User: The target is a DUF3783 domain-containing protein from Eubacteriales: MKSTVLCYNLKGTKKGKQIAMIFGFLGYKIRHVDKEEYEVPIGVLAGSSSQEQETAQYEGEGFPEEMLVMHAATEDMLDKALFLMKKEKLQVGLKAMVTETNQEWTSLALHDEIQKEHEYMKQRKEERKQED
The starting design is a 79-residue minibinder: SIDDVSDEQLEKVAAEMNELRQEYPDDIPRLVDEMYEVAKKNKLPKDLLAMFYKFLPLITPKDALEIIREALKALAKYN

Predicted structure:
């Protein structure tokens, strides 16, 4: 199984190209997910065999946030990717791994889940700064 | 400049480098040489080549790192 990174709302941007260089250098396949694909399961998008199933094209508005969904073959590949992003000061607020639990989720369902978690963690970080 | 490289070009380069990793898993000096040739063939700008140097230690086993440093010094003689 090969490692893949799914990129959302990063296509054509300098940040997206820097992320692609990091992940590509580490051996990830790079896939920019178009909103028309947002109802394809993320495990299918990351597994390189997305052509084997047809789903209805999503016709909605999508979402505006940058997002990375990583399928790393090893923990070492994940650790290196996150380290290099930090070293290059590339911040993407919505990050997730493909797991056995979420591999059948859509990009829309995953975005909703991790956006809620992101907002919660952001609120807790602000509370800790004020307590100092 | 990185701004001048298209997303499609970067995807192609990443795929070619991934094939090299599978072809030369144990021959790190050869892998480095072939990855440089891919970068040159695709006319990647200098700042992308500099990233390759910067990140190389992360993909190299510790015991092979000195071998790669010597290989890079020898390669510099050609330039």
């Amino acid at each position: 199984m090969k490692s893949t990174v799914l990129c959302y709302n990063l296509k054509g941007t300098k940040k997206g190209k820097q992320i692609a260089m990091i992940f590509g250098f580490l051996g990830y396949k790079i896939r920019h997910v178009d909103k028309e694909e947002y109802e394809v399961p993320i495990g299918v998008l990351a597994g390189s065999s997305s052509q084997e199933q047809e789903t209805a094209q999503y016709e909605g508005e999508g979402f505006p946030e940058e997002m990375l969904v990583m399928h790393a073959a090893t923990e070492d590949m994940l650790d290196k990717a996150l380290f290099l992003m930090k070293k290059e000061k590339l911040q993407v607020g919505l990050k997730a791994m493909v797991t056995e639990t979420n591999q059948e989720w859509t990009s829309l369902a995953l975005h909703d889940e991790i956006q809620k978690e992101h907002e919660y963690m952001k609120q807790r970080k602000e509370e800790r700064k004020q307590e100092d | 400049s990185i701004d001048d490289v298209s997303d499609e070009q970067l995807e192609k380069v990443a795929a070619e480098m991934n094939e090299l990793r599978q072809e030369y898993p144990d021959d790190i000096p050869r892998l480095v040489d072939e990855m440089y040739e891919v970068a040159k063939k695709n006319k990647l700008p200098k700042d992308l080549l500099a990233m390759f140097y910067k990140f190389l230690p992360l993909i190299t086993p510790k015991d092979a790192l000195e071998i790669i440093r010597e290989a890079l010094k020898a390669l510099a003689k050609y330039n």
Where do they meet?

Reply: The structures and binding effects described here are all computed, not measured. Binder helices 1 and 3 cover a hydrophobic patch around target M21 and F25, with helix 3 extending to target F83, L84 and E88. The binder's opening loop runs along target K14 and K17.

User: Can the I2L, Q22R variant out-bind the starting design?

Reply: No, it is predicted to tie, so the start remains the running best. Binder I2, in the loop, rests against target K14, K17, Q18 and M21, while Q22 in helix 1 grazes target K2. The variant's placement is uncertain, so contacts cannot explain the tie.

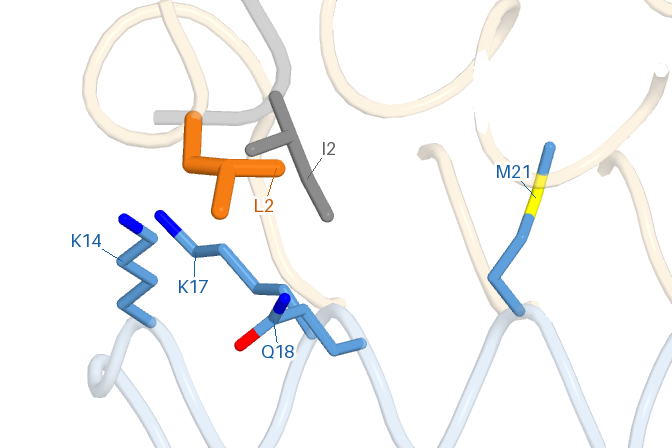
I2L beside target K14, K17, Q18 and M21, with the old side chain gray, the new one orange and target residues blue. In every panel, a dashed line is a polar contact in that particular model; only those that persist from model to model count as bonds in the text.

User: I'm worried Q22E with I68L might wreck binding. Should I be?

Reply: No, predicted binding seems unaffected, and neither mutation is kept. Binder E22 turns a glancing contact with target K2 into a salt bridge, perhaps too exposed to add much. Position 68, in helix 4, has no lasting target contact either way.

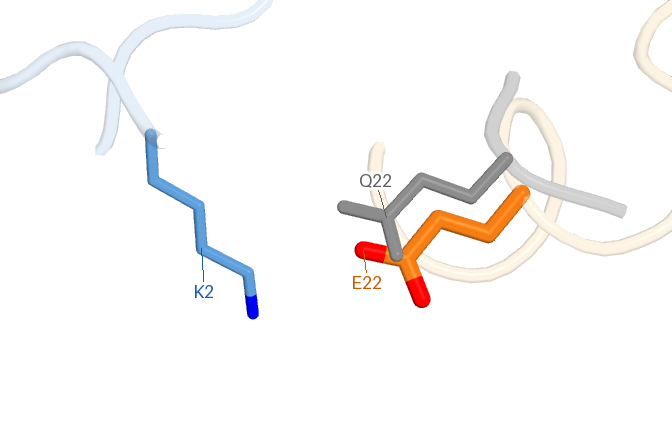
Q22E beside target K2.

User: If D7Y and A14R were the only differences from the running best, would binding remain the same?

Reply: No, it is predicted to decrease. In helix 1, D7 hydrogen-bonds to the backbone of target G12, and A14 sits against target G24. The new arrangement is unresolved, but larger side chains may crowd this close approach.

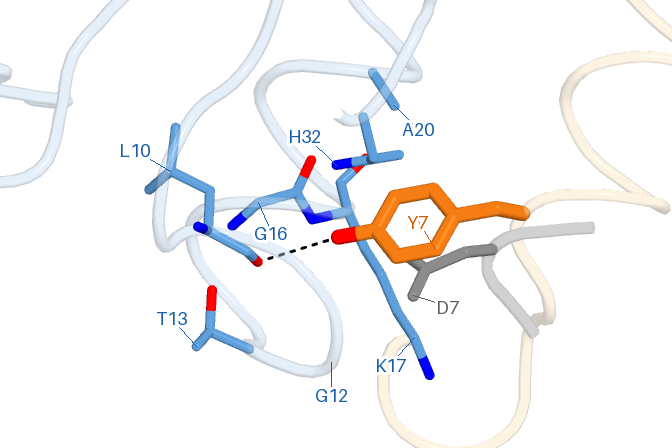
D7Y near target G12, K17, A20 and H32.

User: Can the V5D, A14H variant out-bind the running best?

Reply: No, the prediction is a tie, with no reliable placement. Binder V5 hydrogen-bonds to target K17 through its backbone, which aspartate could also do. The tie suggests that extra bulk at binder position 14, opposite target G24, is not always costly.

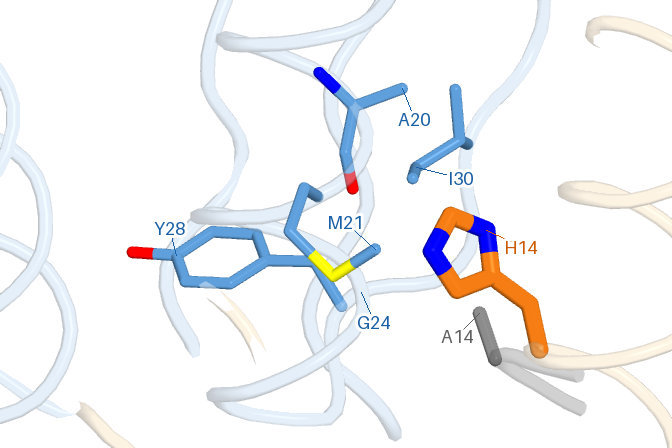
A14H near target A20, M21, G24, Y28 and I30.

User: Should I worry that D7L with F55Y might wreck binding?

Reply: Yes, binding is predicted to worsen. Leucine cannot make D7's side-chain hydrogen bond to target G12. F55, in helix 3, nestles among target I22, F25, L84 and E88, a largely nonpolar spot that may not suit a hydroxyl. Either could matter, though the variant's geometry is uncertain.

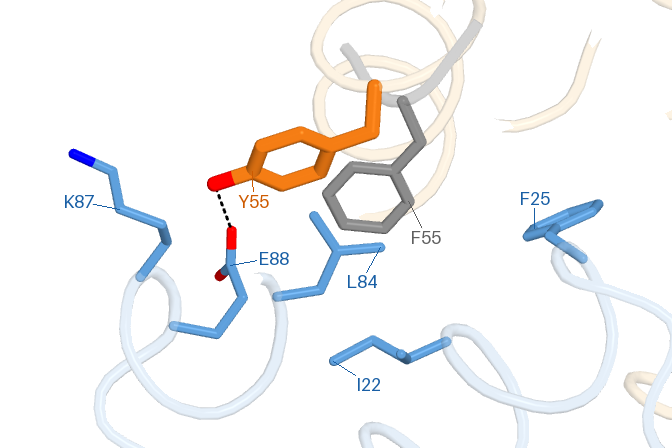
F55Y among target I22, F25, L84, K87 and E88.

User: With only V5A and M51I changed, would binding stay the same?

Reply: No, it is expected to fall. Alanine could retain V5's backbone bond to target K17, whereas beta-branched isoleucine in helix 3 may fit target M21 less well than flexible M51. Without a dependable structure, that remains inference.

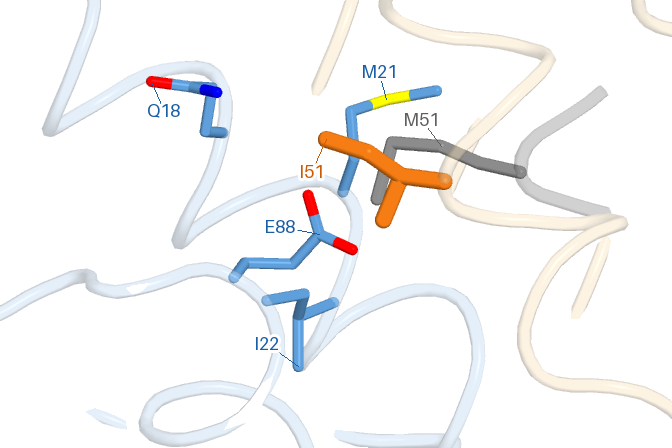
M51I near target Q18, M21, I22 and E88.

User: Can the A14K, R21S variant out-bind the running best?

Reply: No, it is predicted to fall short. R21, in helix 1, hydrogen-bonds to the backbone of target F25, probably beyond serine's reach. Lysine adds bulk and charge opposite target G24. Where either new side chain settles is unclear.

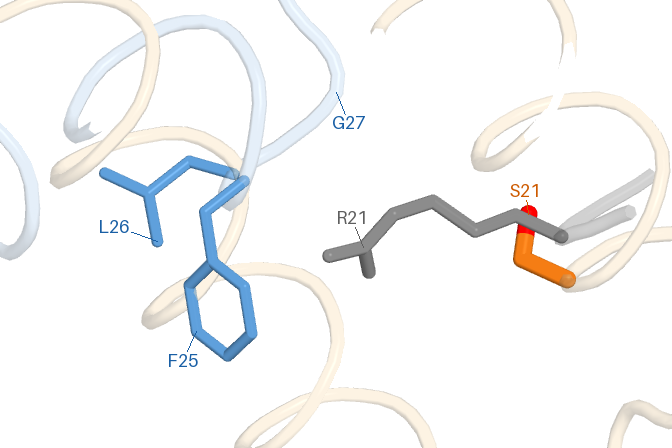
R21S near target F25, L26 and G27, with the variant overlaid on the earlier design's pose.

User: I'm worried D3E with A50K might ruin binding. Should I be?

Reply: No, the pair is predicted to enhance it, and this variant becomes the running best. Binder E3 keeps the loop's backbone bond to target K17 and now also lies against target K14. A longer acidic side chain may suit these lysines. Position 50, in helix 3, makes no steady target contact before or after, but could contribute indirectly.

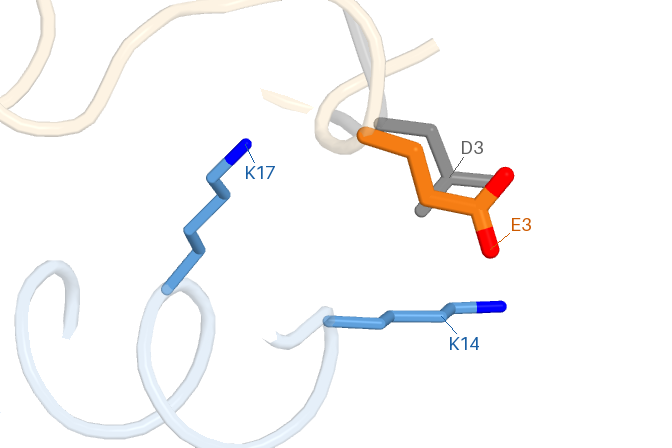
D3E beside target K14 and K17.

User: If L10H and F52D were the only differences, would binding hold steady?

Reply: No, it is predicted to drop sharply. L10 in helix 1 presses against target K17 and M21, and F52 in helix 3 against target M21 and F25. The variant cannot be placed reliably, but polar replacements probably cover this greasy patch poorly.

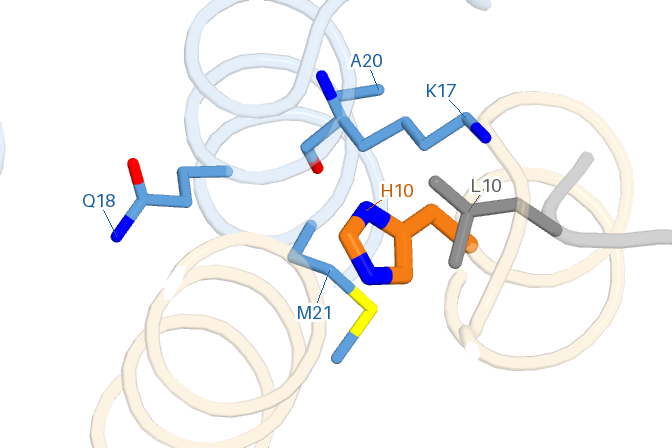
L10H near target K17, Q18, A20 and M21, with the variant overlaid on the earlier design's pose.

User: Can the F52N, L56R variant out-bind the running best?

Reply: No, its predicted binding is weaker. Binder F52 and L56, a helical turn apart, both meet target F25. An amide and a charge plausibly make poor partners for that ring, although their own contacts are unresolved.

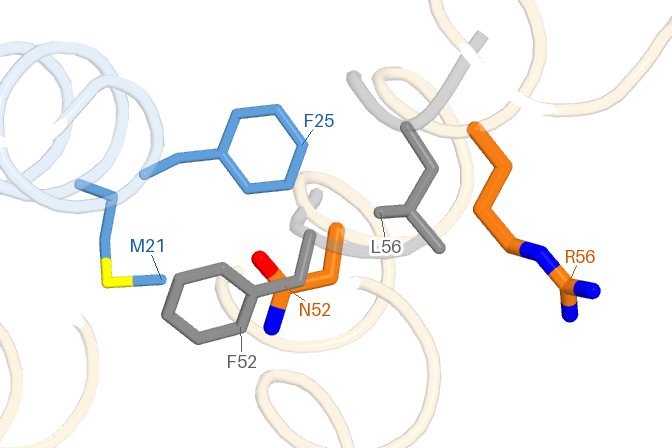
F52N and L56R beside target M21 and F25.

User: Should I fear that E3D with R30K spoils binding?

Reply: Yes, binding is predicted to worsen, and the placement becomes uncertain. Shortening binder E3 may forfeit its contact with target K14. R30, in helix 2, has no steady target contact, though its mutation could still share the blame.

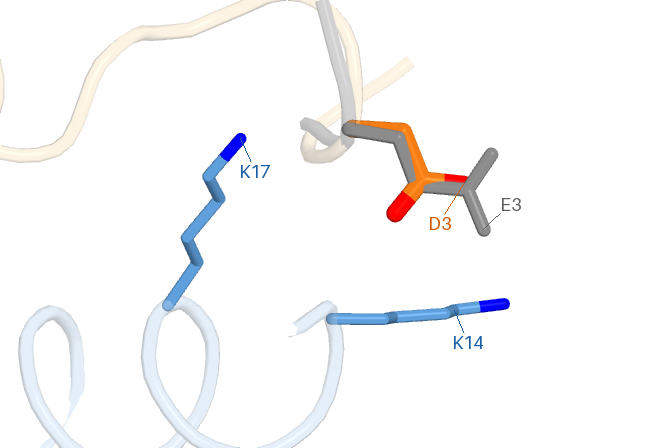
E3D beside target K14 and K17.

User: If only N18G and L58S changed, would binding remain the same?

Reply: No, it is predicted to increase greatly, making this the running best. In helix 3, L58's nonpolar contacts with target F83 and L84 give way to a hydrogen bond from S58 to target K87. Position 18, in helix 1, only skims the area around target G24 before and after. Elsewhere, binder D7 gains contact with target K17, while binder E11 meets target I30 and hydrogen-bonds to target H32. The smaller side chains may let the binder settle differently.

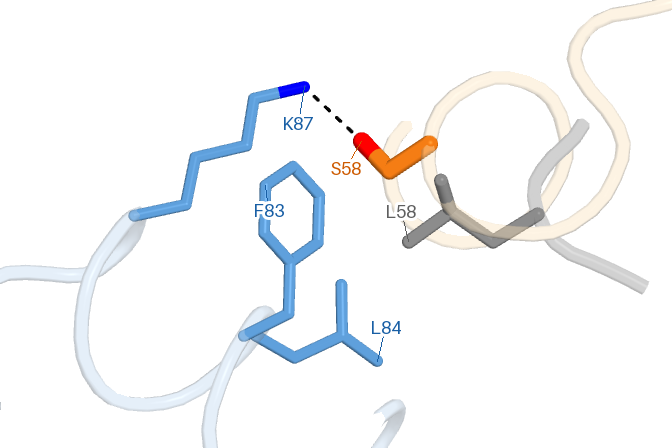
L58S beside target F83, L84 and K87.

User: Can the L10W, M17Y variant out-bind the running best?

Reply: No, it is predicted to fall far short. Binder W10 keeps leucine's contacts with target K17 and M21, adding a hydrogen bond to the K17 backbone, and binder position 17 still meets target F25. However, binder I2, D7 and A14 lose packing against target Q18, K17 and M21, respectively. The bulky rings may displace helix 1.

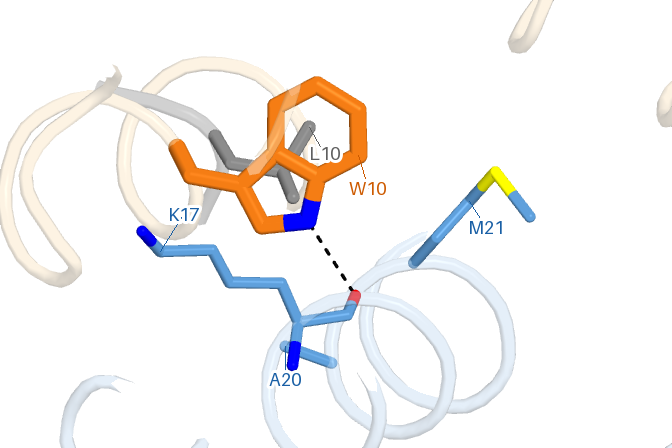
L10W beside target K17, A20 and M21.

User: I'm worried L48A with L56G might wreck binding. Should I be?

Reply: Yes, predicted binding is far worse. Binder A48 still touches target M21, but G56 hardly reaches target F25, which leucine covered. Lost hydrophobic bulk, and glycine loosening helix 3, may outweigh new contacts made by binder I2 and M51.

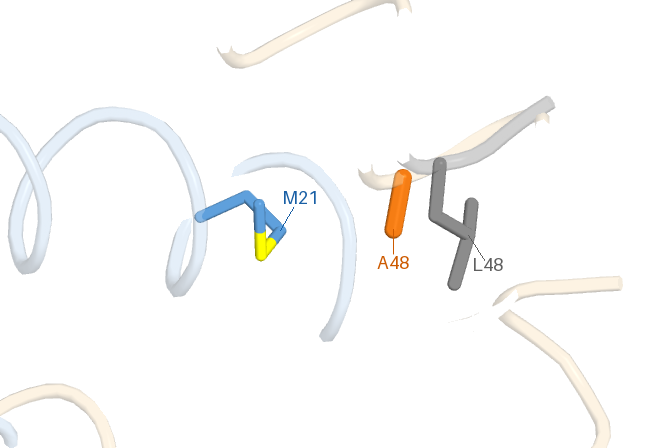
L48A beside target M21.

User: With G18N and V38I as the only differences, would binding remain the same?

Reply: Yes, it is predicted to stay about level, so neither is kept. Binder N18 lies against target F25 and G27, where glycine made only fleeting contact. Position 38, in helix 2, stays off the interface. Restoring asparagine at little cost hints that L58S mattered more in the earlier gain.

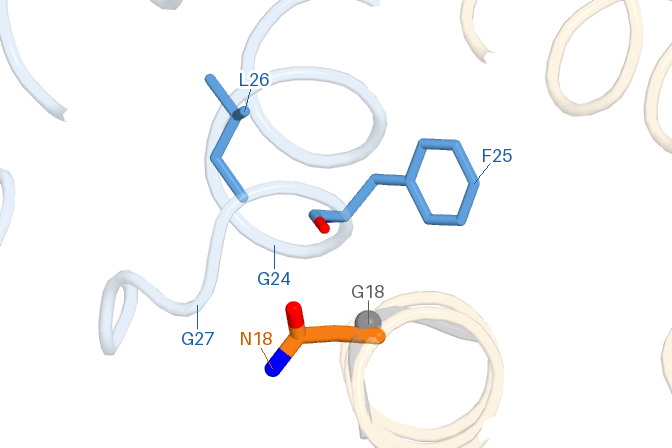
G18N near target G24, F25, L26 and G27.

User: Can the I2H, M17I variant out-bind the running best?

Reply: No, it ties in the predictions. Binder H2 keeps isoleucine's contacts with target K14, K17 and Q18, gaining a backbone bond to K17 as binder E3 loses one. Binder I17 covers target F25 as methionine does. These look like even trades.

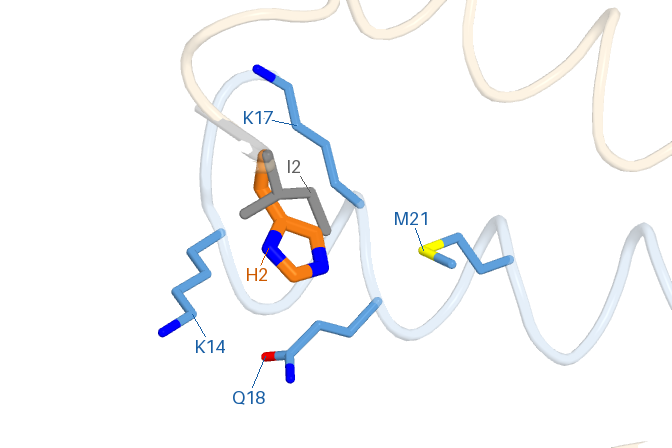
I2H beside target K14, K17, Q18 and M21.

User: Should I worry about E11D with L56K?

Reply: Yes, binding is predicted to worsen severely. Aspartate may be too short to copy binder E11's contacts with target I30 and H32, while lysine puts a charge where binder L56 meets target F25. No trustworthy structure emerges, and either mutation could be responsible.

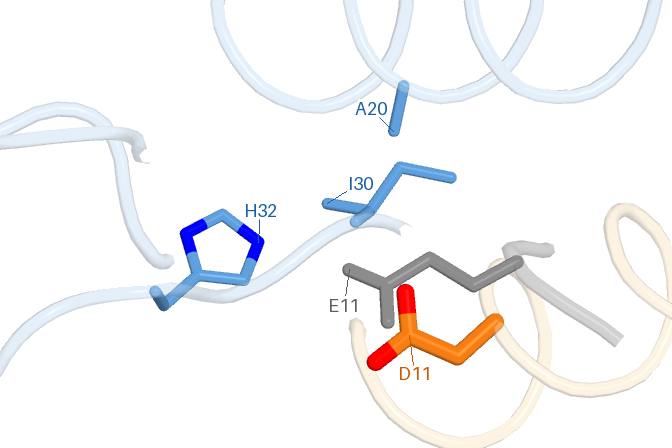
E11D near target A20, I30 and H32.

User: If L10I and G18N were the only differences, would binding stay the same?

Reply: Yes, roughly, by prediction, so the running best stands. Binder I10 retains leucine's contacts with target K17 and M21 and adds A20, while binder N18 again meets target F25 and G27. These gains may offset losses elsewhere, including binder E11's hydrogen bond to target H32, which therefore seems dispensable here.

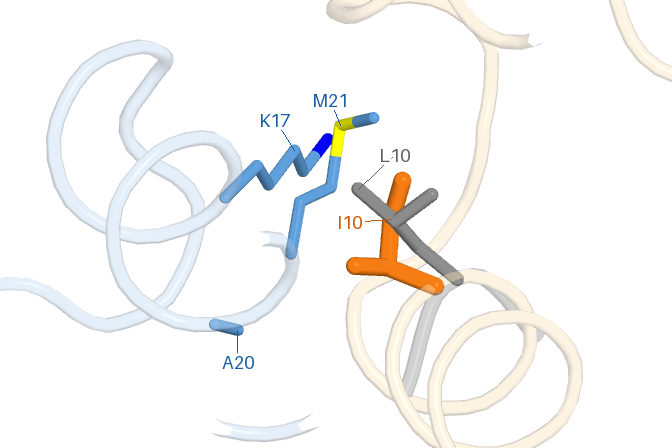
L10I beside target K17, A20 and M21.

User: Can the A15N, I59D variant out-bind the running best?

Reply: No, it is predicted to fall short. In helix 3, I59 lies against target F25, K80 and L84, whereas D59 offers only a salt bridge to K80, probably a poor exchange for nonpolar cover. Position 15, in helix 1, merely brushes the target with either side chain.

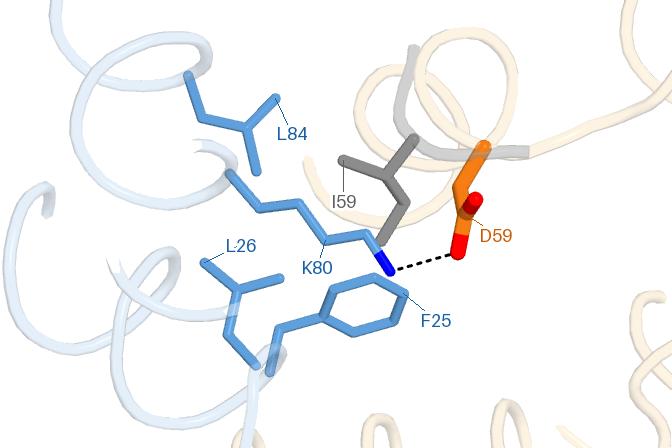
I59D near target F25, L26, K80 and L84.

User: Which design comes out best overall?

Reply: The one carrying D3E, N18G, A50K and L58S, predicted to bind far better than the start: SIEDVSDEQLEKVAAEMGELRQEYPDDIPRLVDEMYEVAKKNKLPKDLLKMFYKFLPSITPKDALEIIREALKALAKYN

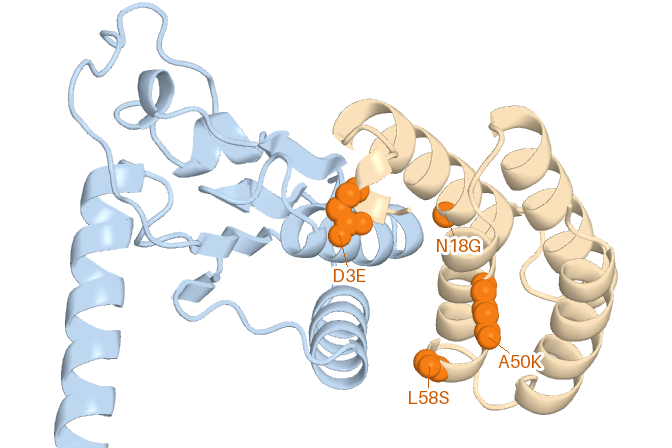
The final complex, with the target pale blue, the binder pale orange and side chains that differ from the start as orange spheres.

User: What does this target want from a binder?

Reply: The predictions favor close hydrophobic cover of target M21 and F25, extending to L84. Binder helix 3 supplies it through aromatic F52 and F55 and nonpolar L48, M51, L56 and I59. Helix 1 adds medium-sized side chains: leucine or isoleucine at 10, and methionine or isoleucine at 17.

Around that core, they favor polar binder residues: E3 by target K17, D7 by G12, E11 by H32, R21 by the F25 backbone and S58 by K87. Binder positions 2, 18 and 22 appear more tolerant.

Because mutations come in pairs, individual preferences remain inferences. Still, the predictions argue against putting polar or charged residues in the core, even for a salt bridge, against shrinking binder L48 and L56 together, and against pairing large rings at binder positions 10 and 17.